# Designing a nanobody against BlaI

The starting design is a nanobody of 114 residues, set against two helices and the neighbouring loops of BlaI, a transcriptional regulator from Arachnia propionica. All structures and changes in binding described here are computed, not measured.

Target sequence: MMARGELERQVMVLLWRAGEPLTVADVQGLLIRDRDLAYTTVMTVLDRLAKKGLARRERRGRAWCYEPTDPQSVVLAREMAGLLRDVPAEVRDEALRLLSESLSLPSPTP

Starting nanobody: QVQLVESGGGLVQVGGSLRLSCVVSGSISSIYMFGWYRQAPGKRREMVADIDDDGDTDYAGSVKGRFTISRDNAKKTSYLQMNNVKPEDTGVYYCRLLSSSDYWGQGTQVTVSS

The two are predicted to dock like this:
């Protein structure tokens, strides 16, 4: 599952980039460059992400910390697989080849 | 500057339906979540339903299957469709808005009569 809302997506990017669990205050502070959000709004976003299974929370001392459930690569691969689920194999294979070319990567097949 | 105006409250018979509206006025850049809360006399305010900017919803167990929350982002409006209402649904219903700040409406009375 991938977050589809703009704010939720932004928060997930922050969680992935942190490399360590973040508190609500940590996330609020990172967002202030782009958005000045109330603490309760940030807390609600994080708790919603946890309900959706995209983040998990763990108590560290007196604070709840949040971190991604899965690495970003896993989430992206899952989403891409979903886009290709009902696509004919020849279309899927060509799409993957074209994607590899656009990113200057070796083709997954010759 | 930001105001939330609830409407659609009133008297409704047991088993009937009612639709509440919450319109946001004023200058606001984006809305993360609309929520509907209610408070019966002598009780604490409780969550009824909420809907985020993904369209994901959550409901209190007591209203699940009977109430439906929705939002219209173009109109900055949330709706609460209340079906098959029960006497325990009586109370003041408040709209809540989460964005840059946490905003509350003034409330609209819903009274379920037998």
């Amino acid at each position: 599952m991938m977050a589809r809302g703009e704010l939720e997506r932004q928060v997930m990017v922050l969680l992935w980039r942190a490399g360590e669990p973040l508190t609500v205050a940590d996330v609020q502070g990172l967002l202030i460059r782009d958005r000045d959000l109330a603490y309760t709004t940030v807390m609600t976003v994080l708790d919603r992400l946890a309900k959706k299974g995209l983040a998990r929370r763990e108590r560290r001392g007196r604070a709840w910390c949040y971190e991604p459930t899965d690495p970003q690569s896993v989430v992206l691969a899952r989403e891409m697989a979903g886009l290709l689920r009902d696509v004919p194999a020849e279309v899927r294979d060509e799409a993957l080849r074209l994607l590899s070319e656009s990113l200057s990567l070796p083709s997954p097949t010759p | 500057q930001v105001q939330l105006v609830e409407s659609g409250g009133g008297l409704v018979q047991v088993g009937g339906s009612l639709r509440l509206s919450c319109v946001v006025s004023g200058s606001i850049s984006s809305i993360y979540m609309f929520g509907w809360y209610r408070q019966a006399p002598g009780k604490r305010r409780e969550m009824v339903a909420d809907i985020d900017d993904d369209g994901d919803t959550d409901y209190a167990g007591s209203v699940k299957g009977r109430f439906t929350i929705s939002r219209d982002n173009a109109k900055k409006t949330s709706y609460l469709q209340m079906n098959n209402v029960k006497p325990e649904d009586t109370g003041v219903y408040y709209c809540r808005l989460l964005s840059s700040s946490d905003y509350w409406g003034q409330g609209t009375q819903v009274t379920v009569s037998s």

Residues are numbered sequentially along each chain, not by an antibody scheme. In the binder's CDR1, Tyr32 lies against the target's Leu7, Glu8 and Val45, and Met33 against its Arg48. Aspartates in CDR2 form salt bridges with the target's Arg48, Lys51 and Lys52. Each step makes substitutions in the incumbent, the best design so far.

## CDR2, CDR1 and the basic helix

The binder's Asp54 and Asp56 pair with the target's Lys52, and Asp58 with its Lys51. How does D54N/D56G/D58H alter recognition? Predicted recognition worsens greatly, and the model cannot place the binder reliably. Removing so much negative charge opposite the lysines is a likely cause, though no single substitution can be blamed.

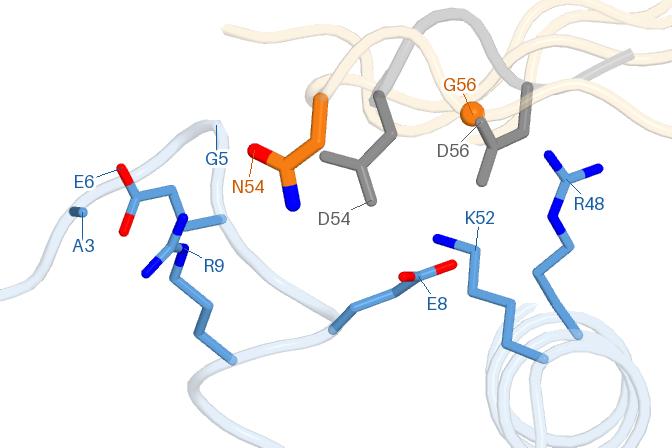
D54N/D56G near the target's Glu8, Arg48 and Lys52, with old side chains gray, new ones orange and target residues blue. Throughout, dashed lines are the polar contacts of just the one model drawn; the discussion ignores those that don't recur across predictions.

The binder's Met33 rests on the target's Arg48, while Ile28 and Asp102 make no lasting contact. What might I28V/M33D/D102E do to recognition? It is predicted to suffer, and the binding mode becomes uncertain. An aspartate near arginine sounds attractive, but it may give up useful nonpolar contact with the arginine's long stem.

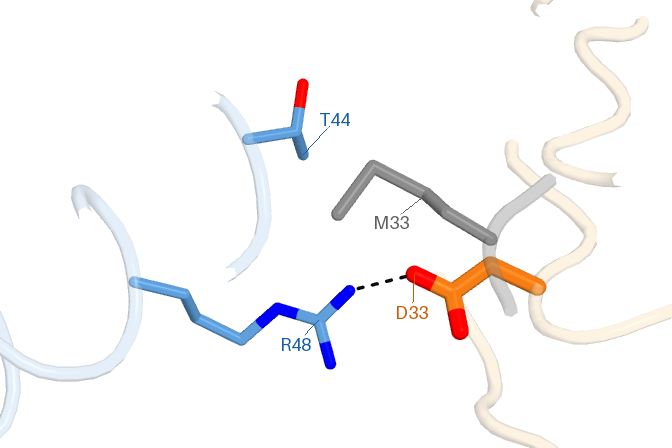
M33D beside the target's Thr44 and Arg48.

## CDR3 and the threonine patch

The binder's Leu98 only grazes the target's Thr41. Is L98F deleterious to binding? No, it is predicted to be about neutral, and the incumbent stays. The ring lies against the target's Thr41 and Thr44, so there seems to be room here, but added contact brings no clear gain.

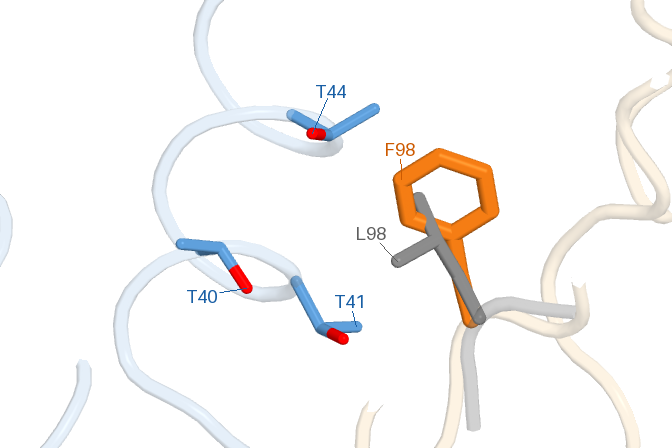
L98F with the target's Thr40, Thr41 and Thr44.

The binder's Met33 leans on the target's Arg48, and Ser100 brushes its Asp36 and Leu37. Does M33L/S100Q undermine what the incumbent does well? No, it builds on it in the prediction, and both substitutions are carried forward. Leu33 keeps the arginine contact, and Gln100 makes a backbone-to-backbone hydrogen bond with the target's Ala38. The binder's Ser30 also bonds to the target's Arg35, and Tyr32 reaches its Thr44 and Arg48. The loops may be seated better, but the credit cannot be divided.

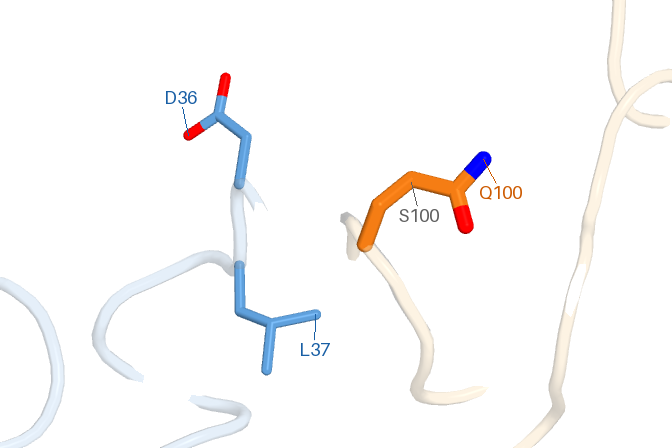
S100Q next to the target's Asp36 and Leu37.

The binder's Asp102 just reaches the target's Thr40. How does D102E alter recognition? Predicted recognition is essentially unchanged, so Asp102 stays. Glutamate keeps the charge and the same faint contact, which probably explains the indifference, despite some shifting of contacts elsewhere.

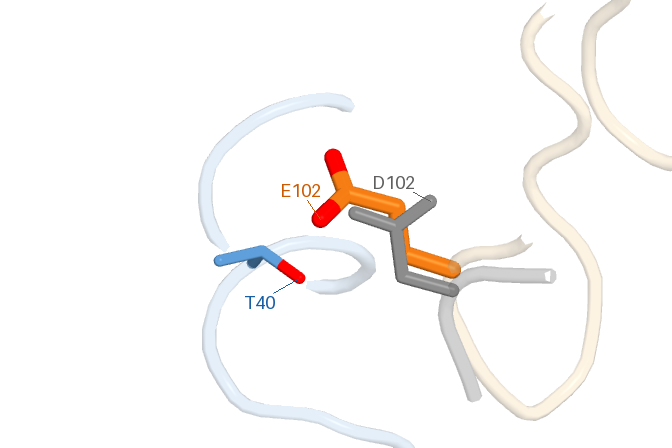
D102E beside the target's Thr40.

## Around Glu8 and Arg48

The binder's Asp53 sits on the target's Gly5 and hydrogen-bonds to the backbone of Glu6 and Leu7, close to the like-charged Glu8. What effect might D53L have on recognition? It is predicted to suffer. Leucine only skims the target's Arg4 and Gly5 and cannot accept hydrogen bonds with its side chain. Those bonds apparently outweigh any repulsion from Glu8.

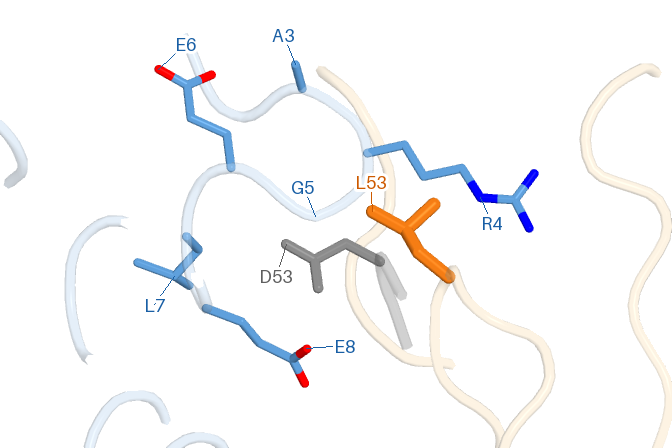
D53L against the target's stretch from Ala3 to Glu8.

The binder's Asp54 pairs with the target's Lys52, Asp56 now with its Arg48 and Lys51, and Leu98 rests on its Thr44. Is D54Q/D56Q/L98E deleterious? Yes, severely so in the prediction, with no dependable placement. Glutamines cannot form salt bridges, and glutamate puts charge where a nonpolar group lay; either could contribute.

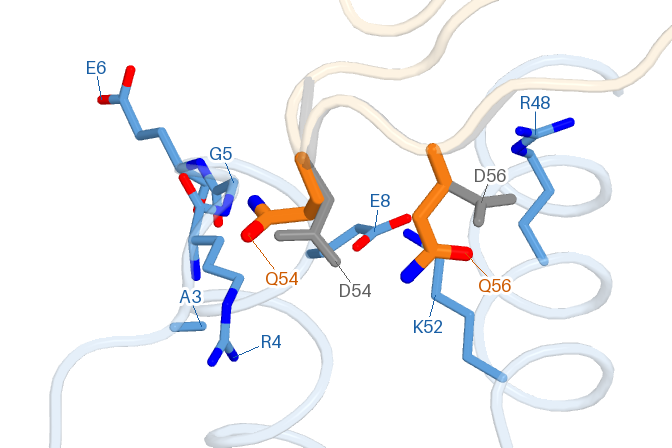
D54Q/D56Q laid onto the incumbent's pose, near the target's Arg4, Arg48 and Lys52.

The binder's Tyr32 spans the target's Leu7, Thr44, Val45 and Arg48 and hydrogen-bonds to Glu8. Asp52 pairs with the target's Arg48 and Lys52, and Leu98 meets its Thr44. Does Y32V/D52E/L98R undermine the incumbent's fit? Yes, predicted binding falls sharply and the model finds no convincing arrangement. Valine lacks tyrosine's reach and hydroxyl, although the longer acid or the added positive charge may also hurt.

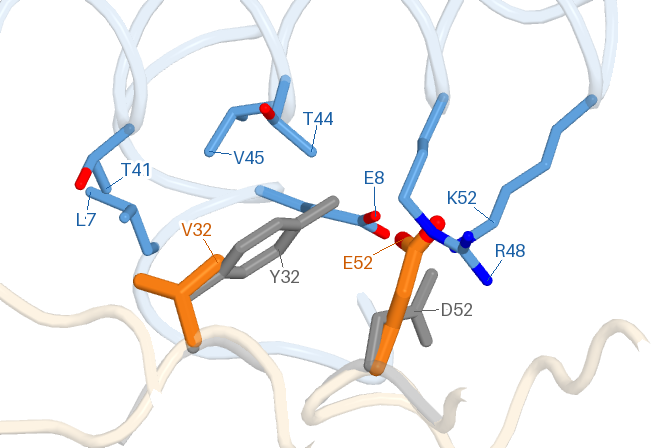
Y32V/D52E laid onto the incumbent's pose, with the target's Glu8, Val45, Arg48 and Lys52.

The binder's Leu33, Asp50 and Asp52 converge on the target's Arg48, both acids through salt bridges. How does L33Y/D50S/D52G alter recognition? Predicted recognition worsens. Tyr33 lies on the target's Thr44 and Arg48, but Ser50 makes no lasting contact, Gly52 hardly meets the arginine, and the binder's Tyr32 loses hold of the target's Glu8. The new ring seemingly cannot make up for these losses.

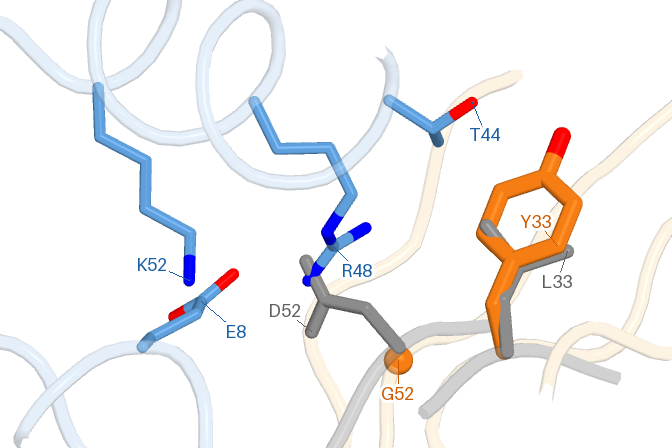
L33Y/D52G among the target's Glu8, Thr44, Arg48 and Lys52.

The binder's Leu33 touches the target's Arg48, and Asp53 bonds to its backbone at Glu6 and Leu7. What should we expect of L33V/D53Y? Predicted recognition suffers badly, and the binder's position becomes unclear. As with leucine at 53, the carboxylate is gone, and the shorter valine may also fall short of the arginine.

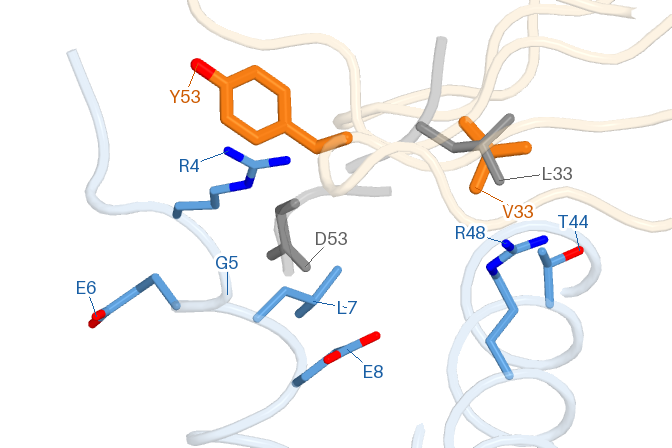
L33V/D53Y with the target's Arg4 to Glu8, Thr44 and Arg48.

Consider the binder's Leu33 alone, against the target's Arg48. Is L33Q deleterious? Yes, binding is predicted to weaken. Glutamine makes only glancing contact with the target's Thr44 and Arg48, and the binder's Asp52 fits less closely against that arginine. Since glutamine is similar in size, the position probably prefers nonpolar character.

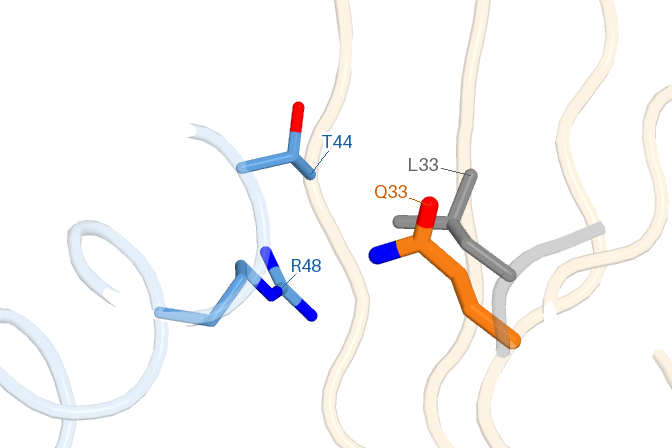
L33Q beside the target's Thr44 and Arg48.

## The edges of the interface

The binder's Ser30 hydrogen-bonds to the target's Arg35. Does S30W undermine what the incumbent does well? No, it is predicted to build on it, and Trp30 joins the incumbent. The indole settles against the target's Leu7 and Leu37, while the binder's Gln100 gains contact with Leu37 and a bond to the backbone of Asp36. Covering the leucines probably repays the lost serine bond and some loosening around the binder's Asp53.

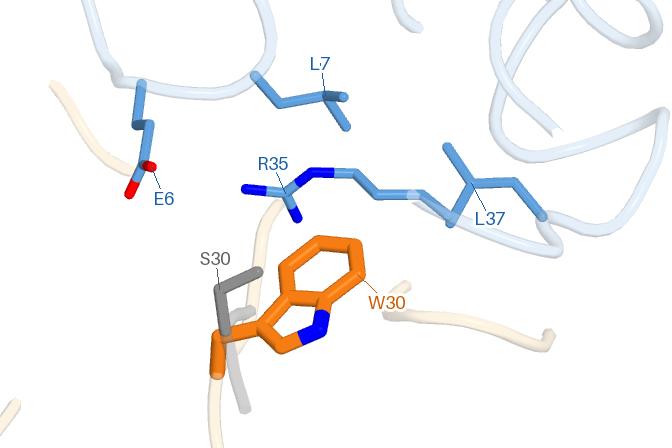
S30W among the target's Glu6, Leu7, Arg35 and Leu37.

The binder's Leu98 lies on the target's Thr41 and Thr44, and the backbone of Ser99 bonds to Thr41. How does L98Q/S99H alter recognition? It worsens in the prediction. His99 keeps the backbone bond, and Gln98 hydrogen-bonds to Thr44 but no longer covers Thr41. Nonpolar contact may be worth more here than a new polar bond, though the histidine could share responsibility.

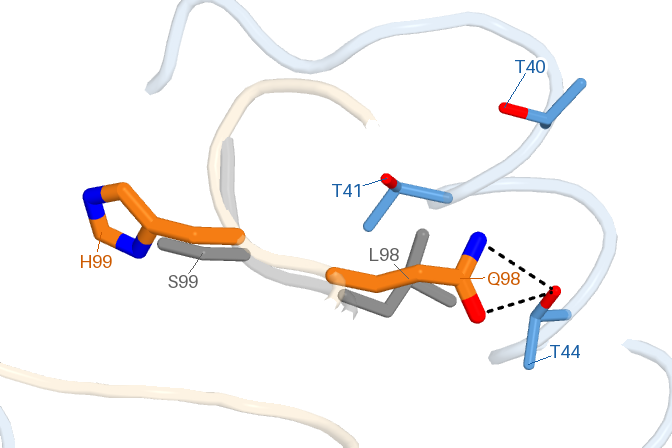
L98Q/S99H with the target's Thr40, Thr41 and Thr44.

The binder's Asp58 lies against the target's Lys51 and forms a salt bridge with it. What might D58V do to recognition? It is predicted to suffer. Valine merely brushes the target's Arg48 and Lys51, so losing the charge pair is the likeliest reason.

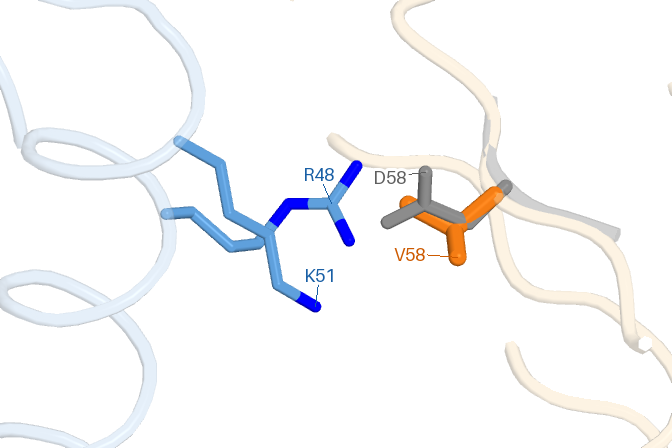
D58V near the target's Arg48 and Lys51.

The binder's Trp30 covers the target's Leu7 and Leu37, Ser99 bonds to its Thr41, and Gln100 engages its Asp36, Leu37 and Ala38. Is W30S/S99G/Q100S deleterious? Yes, the predicted loss is large. Backbone bonds to the target's Thr41 and Ala38 survive, but Ser30 scarcely reaches Leu37, and Ser100 lacks glutamine's contacts with Asp36 and Leu37. Backbone bonds alone seem insufficient, and glycine may also loosen CDR3.

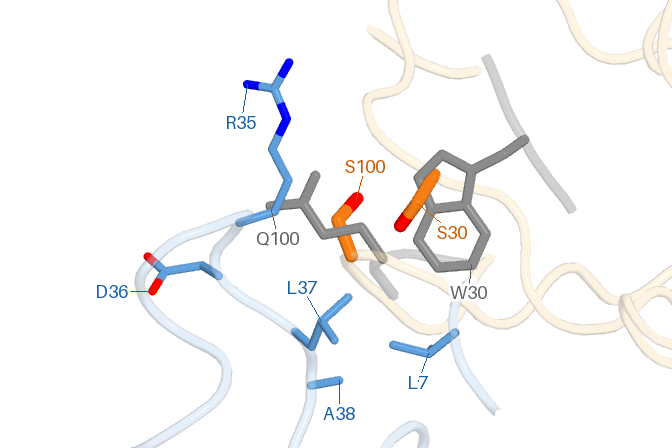
W30S/Q100S with the target's Leu7 and its loop from Arg35 to Ala38.

## The centre and its flanking loops

The binder's Tyr32 nestles among the target's Leu7, Glu8, Val45 and Arg48, while Thr57 lightly touches its Arg48 and Lys51. Does Y32I/T57K undermine the incumbent's fit? Yes, heavily according to the prediction, which leaves the docking unresolved. Isoleucine cannot hydrogen-bond to the target's Glu8, and lysine brings positive charge toward a basic patch, so both are suspect.

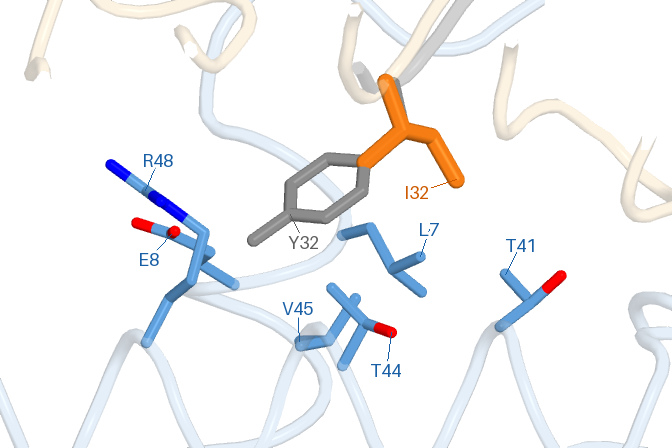
Y32I among the target's Leu7, Glu8, Val45 and Arg48.

The binder's Tyr32 bonds to the target's Glu8, and Asp52 and Asp56 together pair with its Arg48, Lys51 and Lys52. How does Y32D/D52T/D56L alter recognition? Predicted recognition worsens drastically, and no trustworthy complex emerges. The ring and the salt bridges are removed together, and the new Asp32 may repel Glu8.

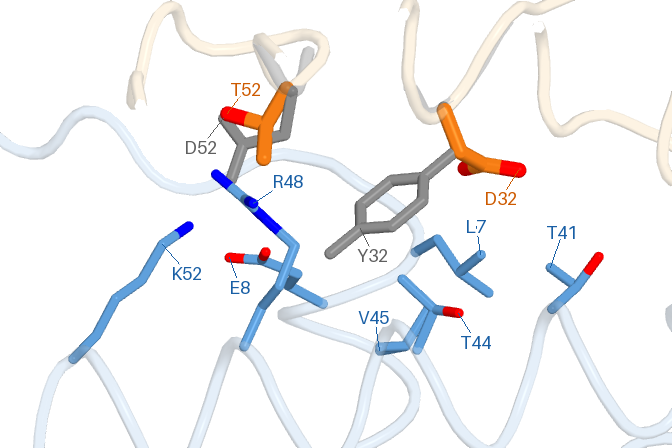
Y32D/D52T laid onto the incumbent's pose, near the target's Glu8, Arg48 and Lys52.

Now take the binder's Tyr32 by itself, touching the target's Leu7, Glu8, Val45 and Arg48. What effect might Y32L have? Predicted recognition suffers greatly. Of those partners, leucine keeps only Val45. Being hydrophobic is apparently not enough: the ring's breadth, its hydroxyl or both seem necessary, which fits the valine, isoleucine and aspartate variants too.

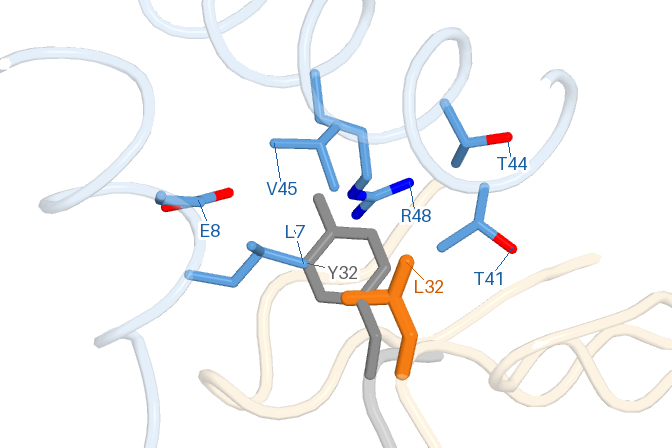
Y32L among the target's Leu7, Glu8, Val45 and Arg48.

The binder's Asp54 pairs with the target's Lys52 but sits near its Glu8. Leu98 covers the target's Thr41 and Thr44, and Asp102 grazes its Thr40. Is D54T/L98I/D102E deleterious? No, it is predicted to be advantageous, and all three are kept. Thr54 hydrogen-bonds to Lys52 and, through its backbone, to the target's Arg4. Ile98 retains both threonines, and Glu102 now rests on Thr40. Shedding repulsion from Glu8 while keeping hold of Lys52 is a plausible reason, but only D102E has been tried alone, with no clear effect on an earlier incumbent.

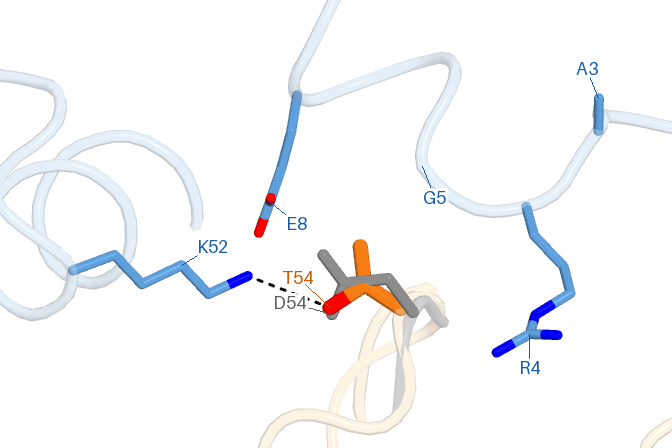
D54T with the target's Arg4, Glu8 and Lys52.

## What the predictions favor

The best design combines S30W/M33L/D54T/L98I/S100Q/D102E. It is predicted to bind far better than the start, with a confidently modelled interface.

Final nanobody: QVQLVESGGGLVQVGGSLRLSCVVSGSISWIYLFGWYRQAPGKRREMVADIDDTGDTDYAGSVKGRFTISRDNAKKTSYLQMNNVKPEDTGVYYCRLISQSEYWGQGTQVTVSS

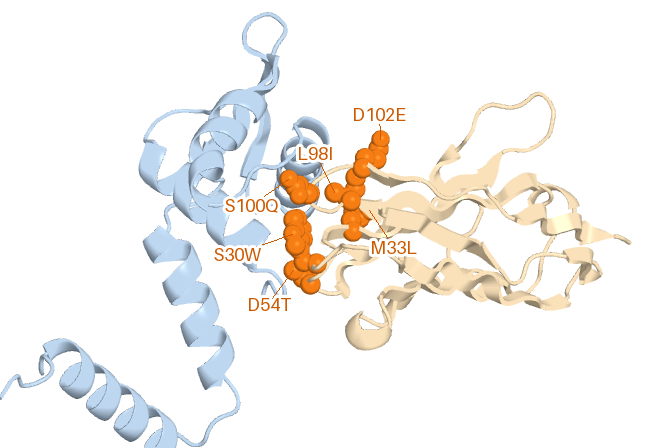
The whole final complex, with the target pale blue, the binder pale orange and side chains that differ from the start as orange spheres.

The predictions favor aromatic side chains in CDR1: tyrosine at 32 to bond with the target's Glu8 and cover its Val45 and Arg48, and tryptophan at 30 over its Leu7 and Leu37. Position 33 suits a nonpolar residue such as leucine against the target's Arg48.

In CDR2, they favor acids facing the target's Arg48, Lys51 and Lys52. The evidence is direct for the binder's Asp58, while Asp50, Asp52 and Asp56 are tested only in combinations. Asp53 seems valuable for its bonds to the target's backbone, whereas position 54 accepts a neutral threonine.

In CDR3, they favor a nonpolar residue at 98 over the target's Thr41 and Thr44, and glutamine at 100 along its Asp36 to Ala38 loop. Either acid serves at 102.

The changes to avoid are shrinking the binder's residues at 30 or 32, making 33 or probably 98 polar, putting hydrophobic residues at 53 or 58, and stripping several acids from CDR2 at once.